The target is a putative endonuclease from bacteria.

Target sequence: MNFRCKIGEIDIIGKDKDTLVFYEVKYRSSDYMGSPKEAINTHKIHKICRVSDFYRLINKIDENTKIRFDVISIKGEEIEWIKNAFEYI

Starting nanobody, numbered sequentially along the chain: QVQLVESGGGLVQAGDSLTLSCAASGRIDDTYIMGWFRQHPGKEREFVASILWANGNTYYADSVKGRFTISRDDVKNMVYLQMNSLKPEDTAVYYCAALELRPGRLSWSDLGYWGQGTQVTVSS

This is the structural model for those sequences.
């Protein structure tokens, strides 16, 4: 079941079976010359993790619930969905 | 399992506005990205705009940024393209497309559902 919401730096929050998934969506212009696989910088990862902590606290998510962080990279014709793009830190 | 029907094309004057509509049959859910492409005579199809169904985020080709707006109505399963300040260079067949997102690399041309297209002609 997927949710459509935005909480701080997290674009989408959803569930994949037993796992709560936090999605980051990255848009790049068609003339962007950087790698589509470029990892999200550590500062952004920390922000996403703290927002995920807040979401879980407010919604009283069971501490045993598995969580995962995914990235969807969108650049014109090319789209890449990366499961487990980074670990909780 | 997704069928797309475009409408709203026609002949207009440079500077005019026009709204294209795309009706989707079948279920569009949060796993989809929807888009508009266009094909100029004798050229390859090119990206115009996209909208992520889950959160409504949009992306535009540089040539239309600031003039075109993509939007959706998820109750009616509709996607729209509002085209303002039309130029003769915007003359093309416009296609609605839908792509179901899945892990890995995806391309609209390989995996997308496509409508039959609607002609937009902008005279000077």
């Amino acid at each position: 079941m997927n949710f459509r919401c935005k909480i701080g730096e997290i674009d989408i929050i959803g569930k994949d079976k037993d796992t709560l998934v936090f999605y980051e969506v990255k848009y790049r212009s068609s003339d962007y010359m950087g790698s589509p696989k470029e990892a999200i910088n550590t500062h952004k990862i920390h922000k996403i993790c703290r927002v995920s902590d807040f979401y879980r606290l407010i919604n009283k998510i069971d501490e045993n619930t598995k969580i995962r962080f995914d990235v969807i990279s969108i650049k014109g014709e090319e789209i890449e969905w990366i499961k487990n793009a980074f670990e909780y830190i | 399992q997704v069928q797309l029907v475009e409408s709203g094309g026609g002949l207009v004057q440079a500077g005019d506005s026009l709204t294209l509509s795309c009706a989707a049959s079948g279920r569009i859910d949060d796993t989809y990205i929807m888009g508009w492409f266009r094909q100029h005579p004798g050229k390859e199809r090119e990206f115009v705009a996209s909208i992520l169904w889950a959160n409504g985020n949009t992306y535009y080709a540089d040539s239309v940024k600031g003039r075109f707006t993509i939007s959706r109505d998820d109750v009616k399963n509709m996607v729209y393209l509002q085209m303002n300040s039309l130029k003769p260079e915007d003359t093309a067949v416009y296609y609605c497309a839908a792509l179901e997102l899945r892990p890995g690399r995806l391309s609209w041309s390989d995996l997308g559902y496509w409508g039959q297209g609607t002609q937009v002609t902008v005279s000077s």

All structures and changes in binding described here are computed, not measured.

The first mutant carries Tyr59→His in CDR2 and Trp108→Lys in CDR3, and is predicted to perform worse than the starting nanobody, which remains the template. The binder's Tyr59 lies against target Tyr27 and Arg28, and its Trp108 against target Glu77 and Ile79; each also hydrogen-bonds to the target's backbone. The mutant cannot be placed reliably on the target, so the loss of these contacts is only a plausible cause.

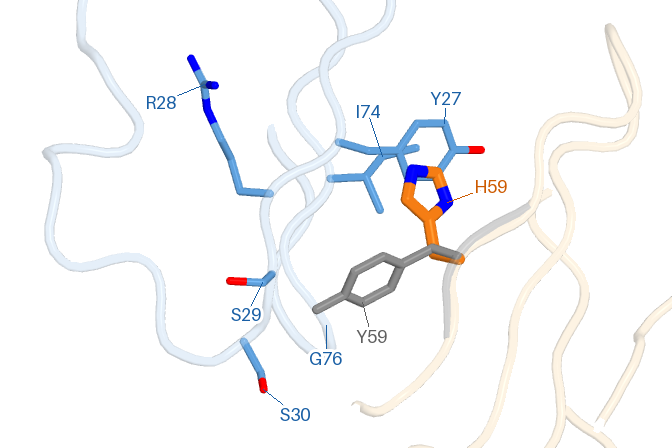
Tyr59→His overlaid on the template's pose, with the old side chain gray, the new one orange, and target residues including Tyr27 and Arg28 blue. Only one of the repeated predictions is pictured each time, with dashes for its possible hydrogen bonds; the description keeps to bonds found in a majority of the models.

Once Leu99→Lys and Leu106→Phe are made in CDR3, the modelled interaction is undermined. Binder Leu99 only grazes target Ile79, while binder Leu106 rests on it and pairs with its backbone. No dependable pose emerges, but either a charge or a bulky ring may fit poorly beside this aliphatic residue.

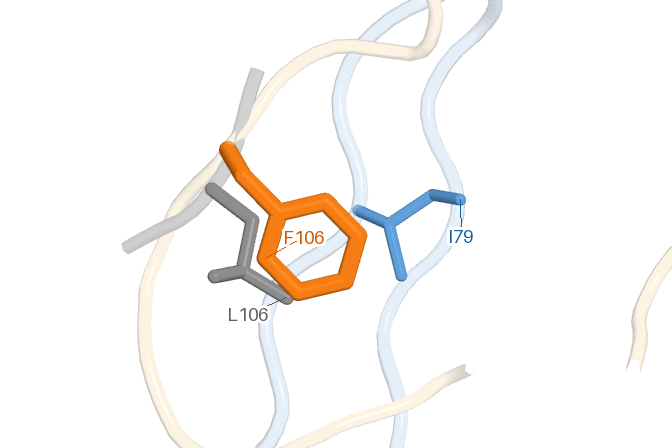
Leu106→Phe beside target Ile79.

The CDR2 swaps Ala54→Trp and Thr58→Leu seem to hurt predicted binding. The binder's small Ala54 sits against target Ile12, whereas its Thr58 hardly reaches target Tyr27. Tryptophan may be too large for the alanine's place, although the mutant's binding geometry is uncertain.

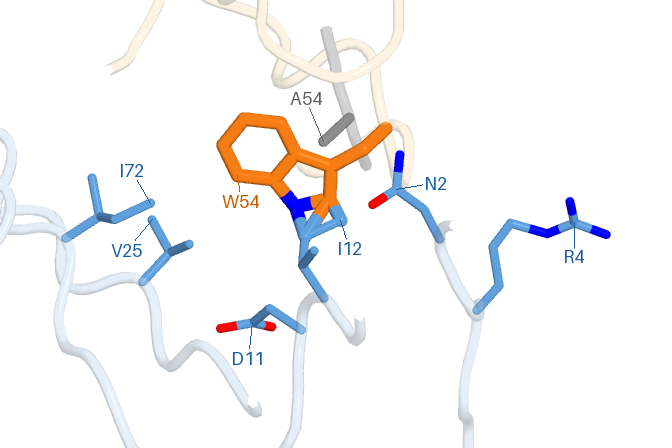
Ala54→Trp among target Asp11, Ile12 and Val25.

Against the target, the form with Arg105→Phe and Leu106→Pro is predicted to perform worse than the template. Binder Arg105 makes a salt bridge to target Glu80, which phenylalanine cannot do. Proline lacks an amide hydrogen and could disrupt the backbone pairing with target Ile79. Without a trustworthy pose, both explanations remain inferences.

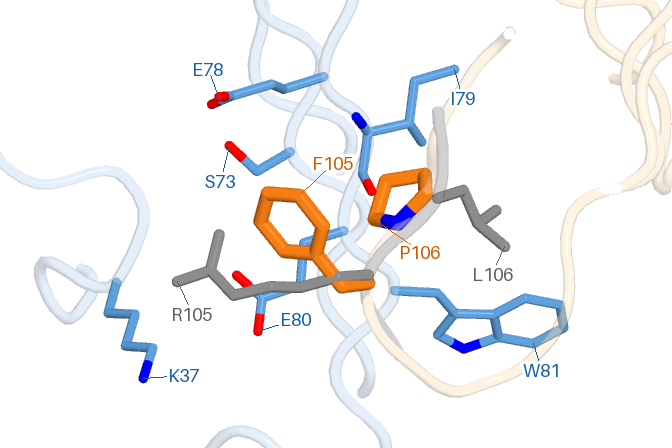
Arg105→Phe and Leu106→Pro overlaid on the template's pose near target Glu78, Ile79 and Glu80.

With Leu106→Gln and Ser107→Tyr, the computed interaction is strengthened. Glutamine keeps both the backbone hydrogen bond and the packing with target Ile79, and tyrosine extends the serine's contact with target Glu77 to Glu78. Elsewhere, binder Tyr59 replaces binder Ile33 against target Ile74, and the backbone of binder Tyr60 gains a hydrogen bond to target Tyr27, though binder Leu101 leaves target Trp81. Neither swap can be credited alone, and both enter the template.

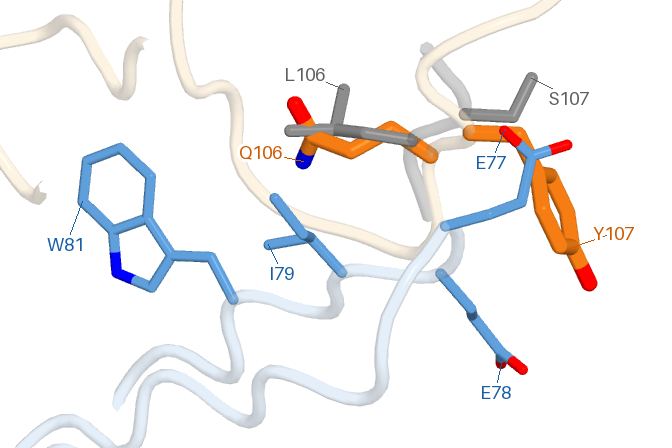
Leu106→Gln and Ser107→Tyr along target Glu77, Glu78 and Ile79.

Arg102→Gly with the reversion Tyr107→Ser appears to hurt predicted binding badly. The reversion removes a ring from target Glu77 and Glu78, while binder Arg102 only brushes target Trp81. Glycine might make CDR3 too flexible, but the mutant has no reliable placement and the two effects cannot be separated here.

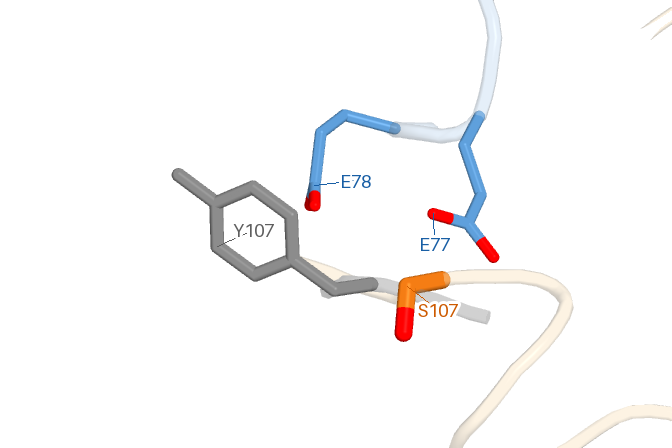
Tyr107→Ser beside target Glu77 and Glu78.

The mutant combining Leu52→Pro and Arg102→Gly is expected to perform far worse than the template. Leu52 in CDR2 covers the hydrophobic target residues Ile12 and Val25, and proline could both shrink that contact and distort the backbone. The pose is again unresolved. Two large setbacks now share Arg102→Gly, which casts suspicion on it without isolating it.

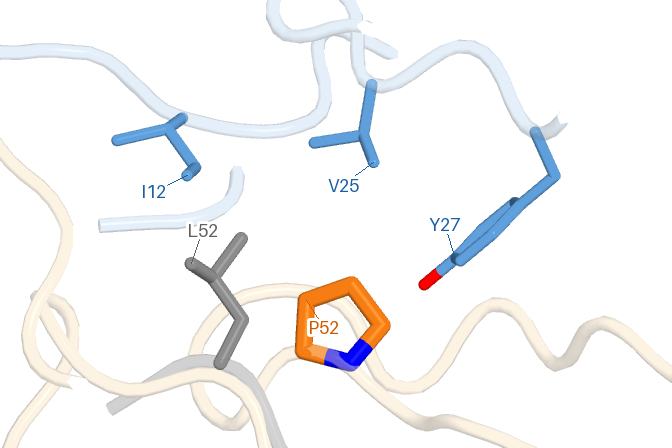
Leu52→Pro near target Ile12, Val25 and Tyr27.

After Tyr32→Trp in CDR1 and Trp108→Phe in CDR3, the modelled interaction is stronger. Binder position 32 makes no lasting target contact with either side chain. Phenylalanine gives up the tryptophan's hydrogen bond to target Gly76, but still lies against target Glu77 and Ile79 and adds a hydrogen bond from its backbone to that glutamate. A smaller ring evidently suffices, though the contacts do not clearly explain the gain. This mutant becomes the template.

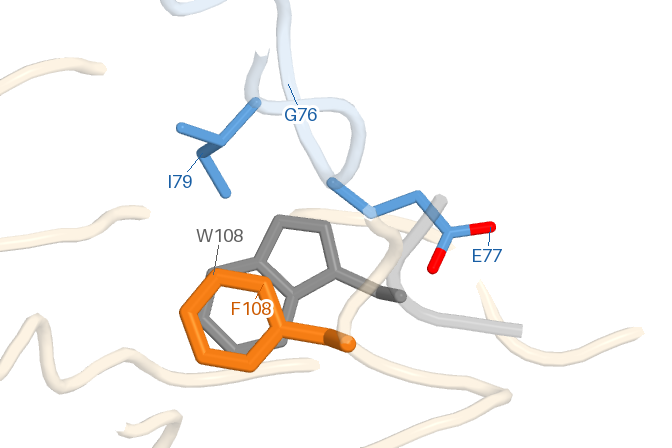
Trp108→Phe beside target Gly76, Glu77 and Ile79.

Tyr59→Asn together with Leu101→Phe seems to do great harm to predicted binding. The phenylalanine in CDR3 keeps the leucine's contact with target Ile79 and adds target Ile72 and Trp81. The asparagine, however, no longer reaches target Ile74, and binder Tyr60 loses its hydrogen bond to target Tyr27. Extra packing in one loop may fail to repay losses around another.

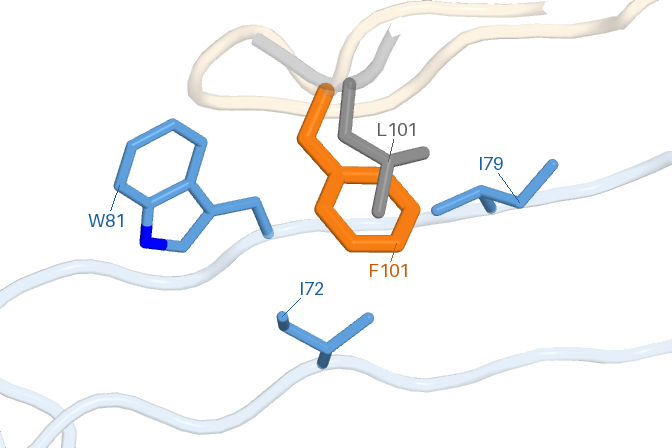
Leu101→Phe among target Ile72, Ile79 and Trp81.

The form with Thr31→Ile and Arg105→Met performs far worse than the template in the prediction. Thr31 in CDR1 touches target Met1, and binder Arg105 in this template forms its salt bridge with target Glu78. No convincing pose is found, but removing a positive charge beside an acidic strand is a reasonable suspect.

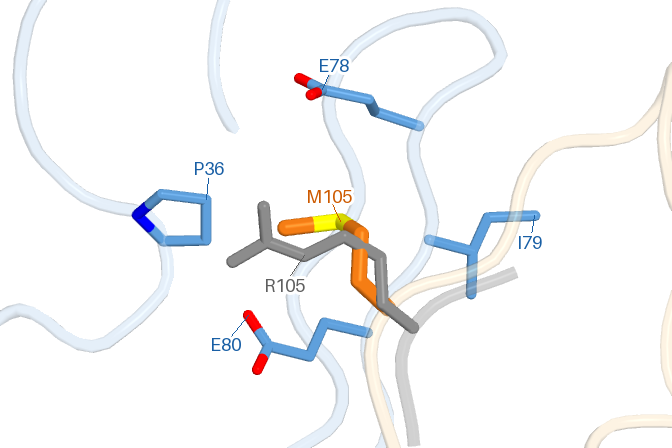
Arg105→Met near target Pro36, Glu78 and Glu80.

Once Thr31→Ser and Tyr107→Ser are made, the predicted interaction is strengthened. Binder Ser107 still touches target Glu77 and Glu78, so the ring seems dispensable, which points further to Arg102→Gly as the earlier problem. Binder Ile33 regains contact with target Ile79 as binder Phe108 loses it, and both the contact with target Met1 and the salt bridge to target Glu78 disappear. These shifts do not readily account for the improvement. Both serines are carried forward.

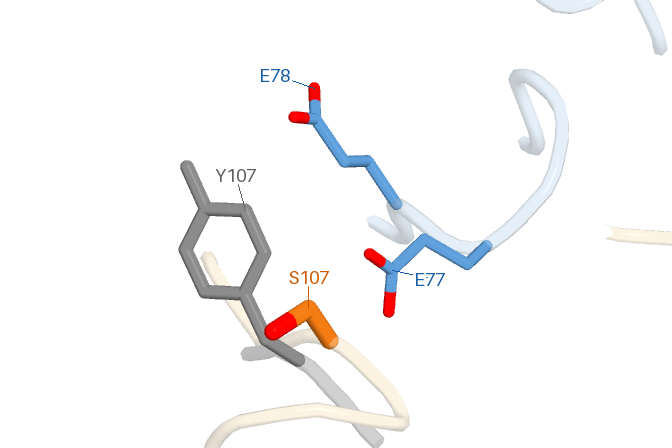
Tyr107→Ser next to target Glu77 and Glu78.

Ala54→Trp paired with Phe108→Arg looks very damaging to computed binding. Tryptophan may again crowd target Ile12. Arginine might seem a natural partner for target Glu77, but it replaces a ring lying against that residue, near the hydrophobic target Ile79. Like the earlier mutant with lysine here, this one cannot be positioned with confidence.

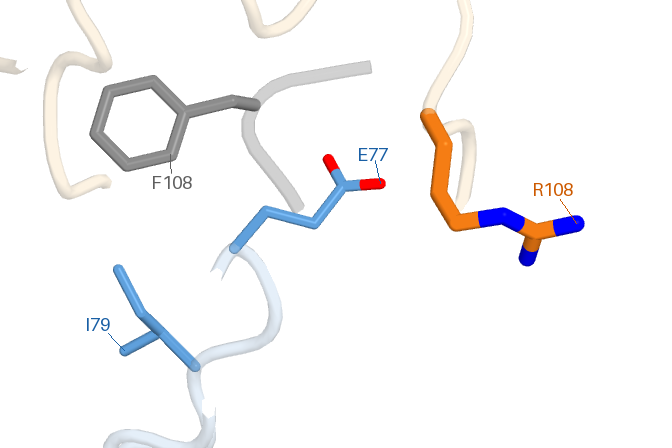
Phe108→Arg overlaid on the template's pose beside target Glu77 and Ile79.

Against the target, the mutant with Ala54→Ser and Arg102→Asn is predicted to fare worse than the template. Serine still meets target Ile12, but binder Leu52 loses its contact there. Asparagine, like arginine, only skims target Trp81. A hydroxyl may suit the hydrophobic patch poorly, or the arginine may matter in a way its contacts do not show.

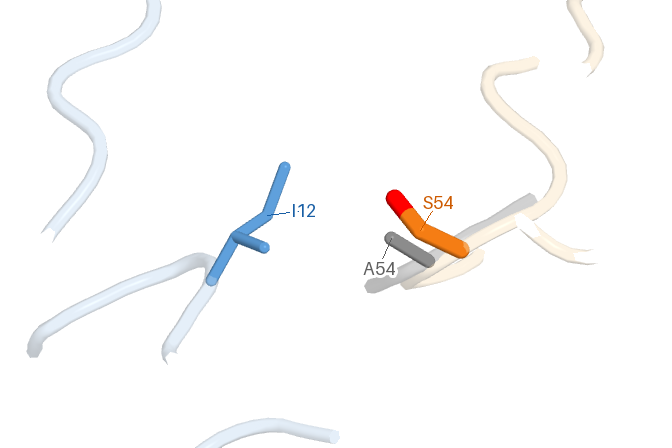
Ala54→Ser beside target Ile12.

With Arg102→Leu and Pro103→Asn, the modelled interaction is weakened. Binder position 102 stays at the fringe of the interface. The proline rests on target Trp81 and Lys83, whereas asparagine keeps only the lysine contact. The cost may come from losing a rigid ring that fits against the tryptophan.

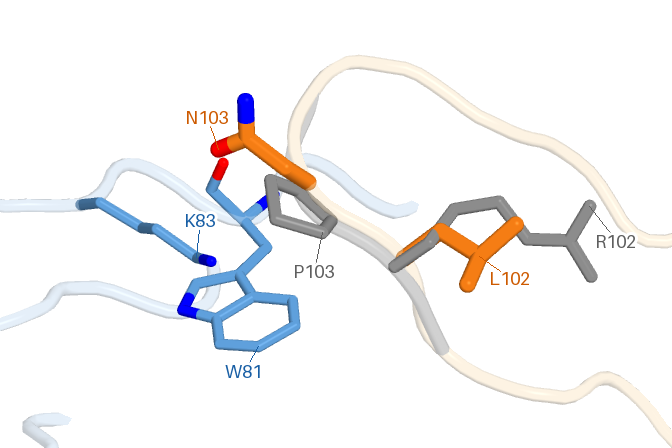
Arg102→Leu and Pro103→Asn near target Trp81 and Lys83.

Asn55→Trp in CDR2 and Pro103→Tyr in CDR3 seem to impair predicted binding. Tyrosine keeps the proline's contacts and adds hydrogen bonds to target Asp16 and Arg68. Tryptophan reaches target Phe3 but forfeits the asparagine's hydrogen bond to the backbone of target Asp11. It stays on target Ile12 while binder Leu52 and Ala54 come off it, suggesting that its bulk displaces its neighbors.

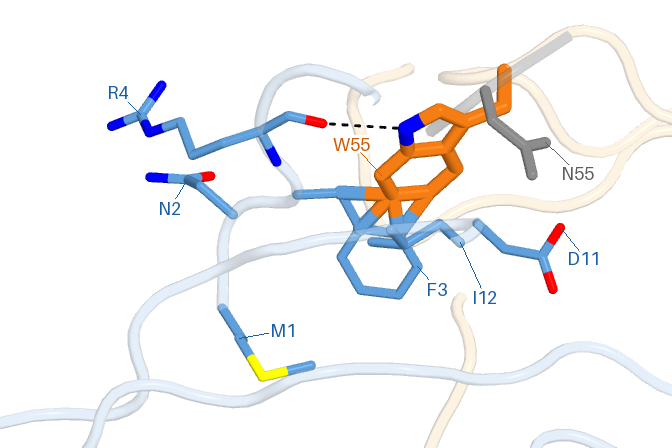
Asn55→Trp among target Phe3, Asp11 and Ile12.

The form with Tyr59→Phe and Gly104→Arg is expected to bind less well than the template. Phenylalanine retains the contacts with target Tyr27 and Ile74, and arginine retains the backbone hydrogen bond to target Trp81. However, binder Ile33 and Gln106 lose their packing on target Ile79, and binder Ser107 leaves target Glu77, despite gains nearby. A side chain in place of glycine may shift CDR3, though the missing hydroxyl could also matter.

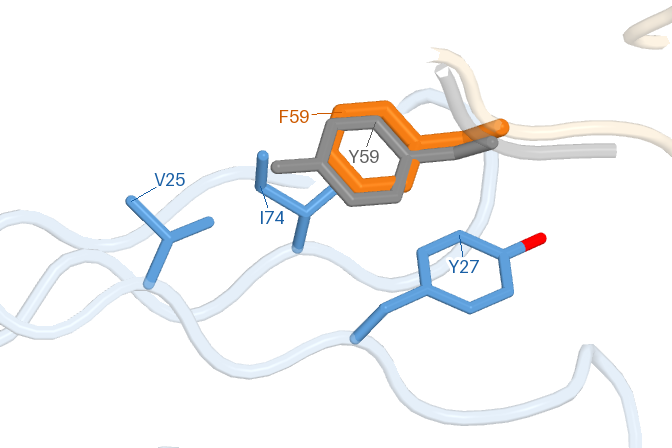
Tyr59→Phe near target Val25, Tyr27 and Ile74.

The best design is therefore the template carrying Thr31→Ser, Tyr32→Trp, Leu106→Gln and Trp108→Phe, with its original Ser107 restored. It is predicted to bind far better than the starting nanobody, and its interface is modelled with moderate confidence.

Final sequence: QVQLVESGGGLVQAGDSLTLSCAASGRIDDSWIMGWFRQHPGKEREFVASILWANGNTYYADSVKGRFTISRDDVKNMVYLQMNSLKPEDTAVYYCAALELRPGRQSFSDLGYWGQGTQVTVSS

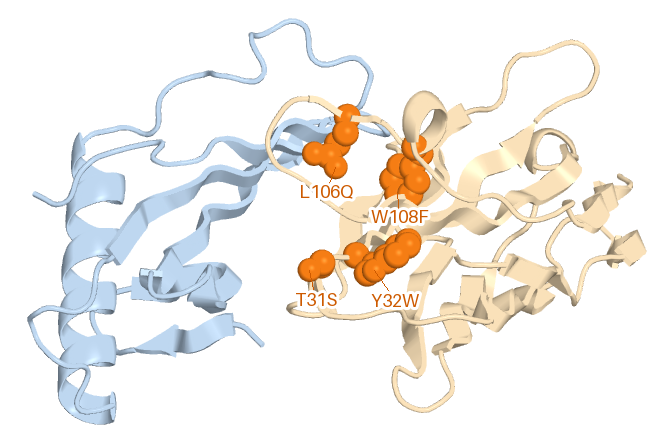
The final complex, with the target pale blue, the binder pale orange, and side chains that differ from the start as orange spheres.

The predictions favor a binder whose CDR3 runs along the target from Glu77 to Trp81, pairing backbone to backbone through binder positions 104, 106 and 108. In that loop they favor proline at 103, glycine at 104, arginine at 105 for a salt bridge to target Glu80, glutamine at 106 and an aromatic ring at 108, with Ser109 hydrogen-bonding to target Glu77. In CDR2, they favor compact Leu52, Ala54 and Asn55 around target Ile12, and a tyrosine at 59 spanning target Tyr27 and Ile74.

Because the swaps come in pairs, advice on any single position is tentative. The predictions argue against tryptophan beside target Ile12 and, in the binder, against proline at 52 or 106, a positive charge at 108, and replacing Arg102 or Arg105. Larger side chains that add contacts bring no predicted benefit in the mutants that also lose CDR2's fit against the target.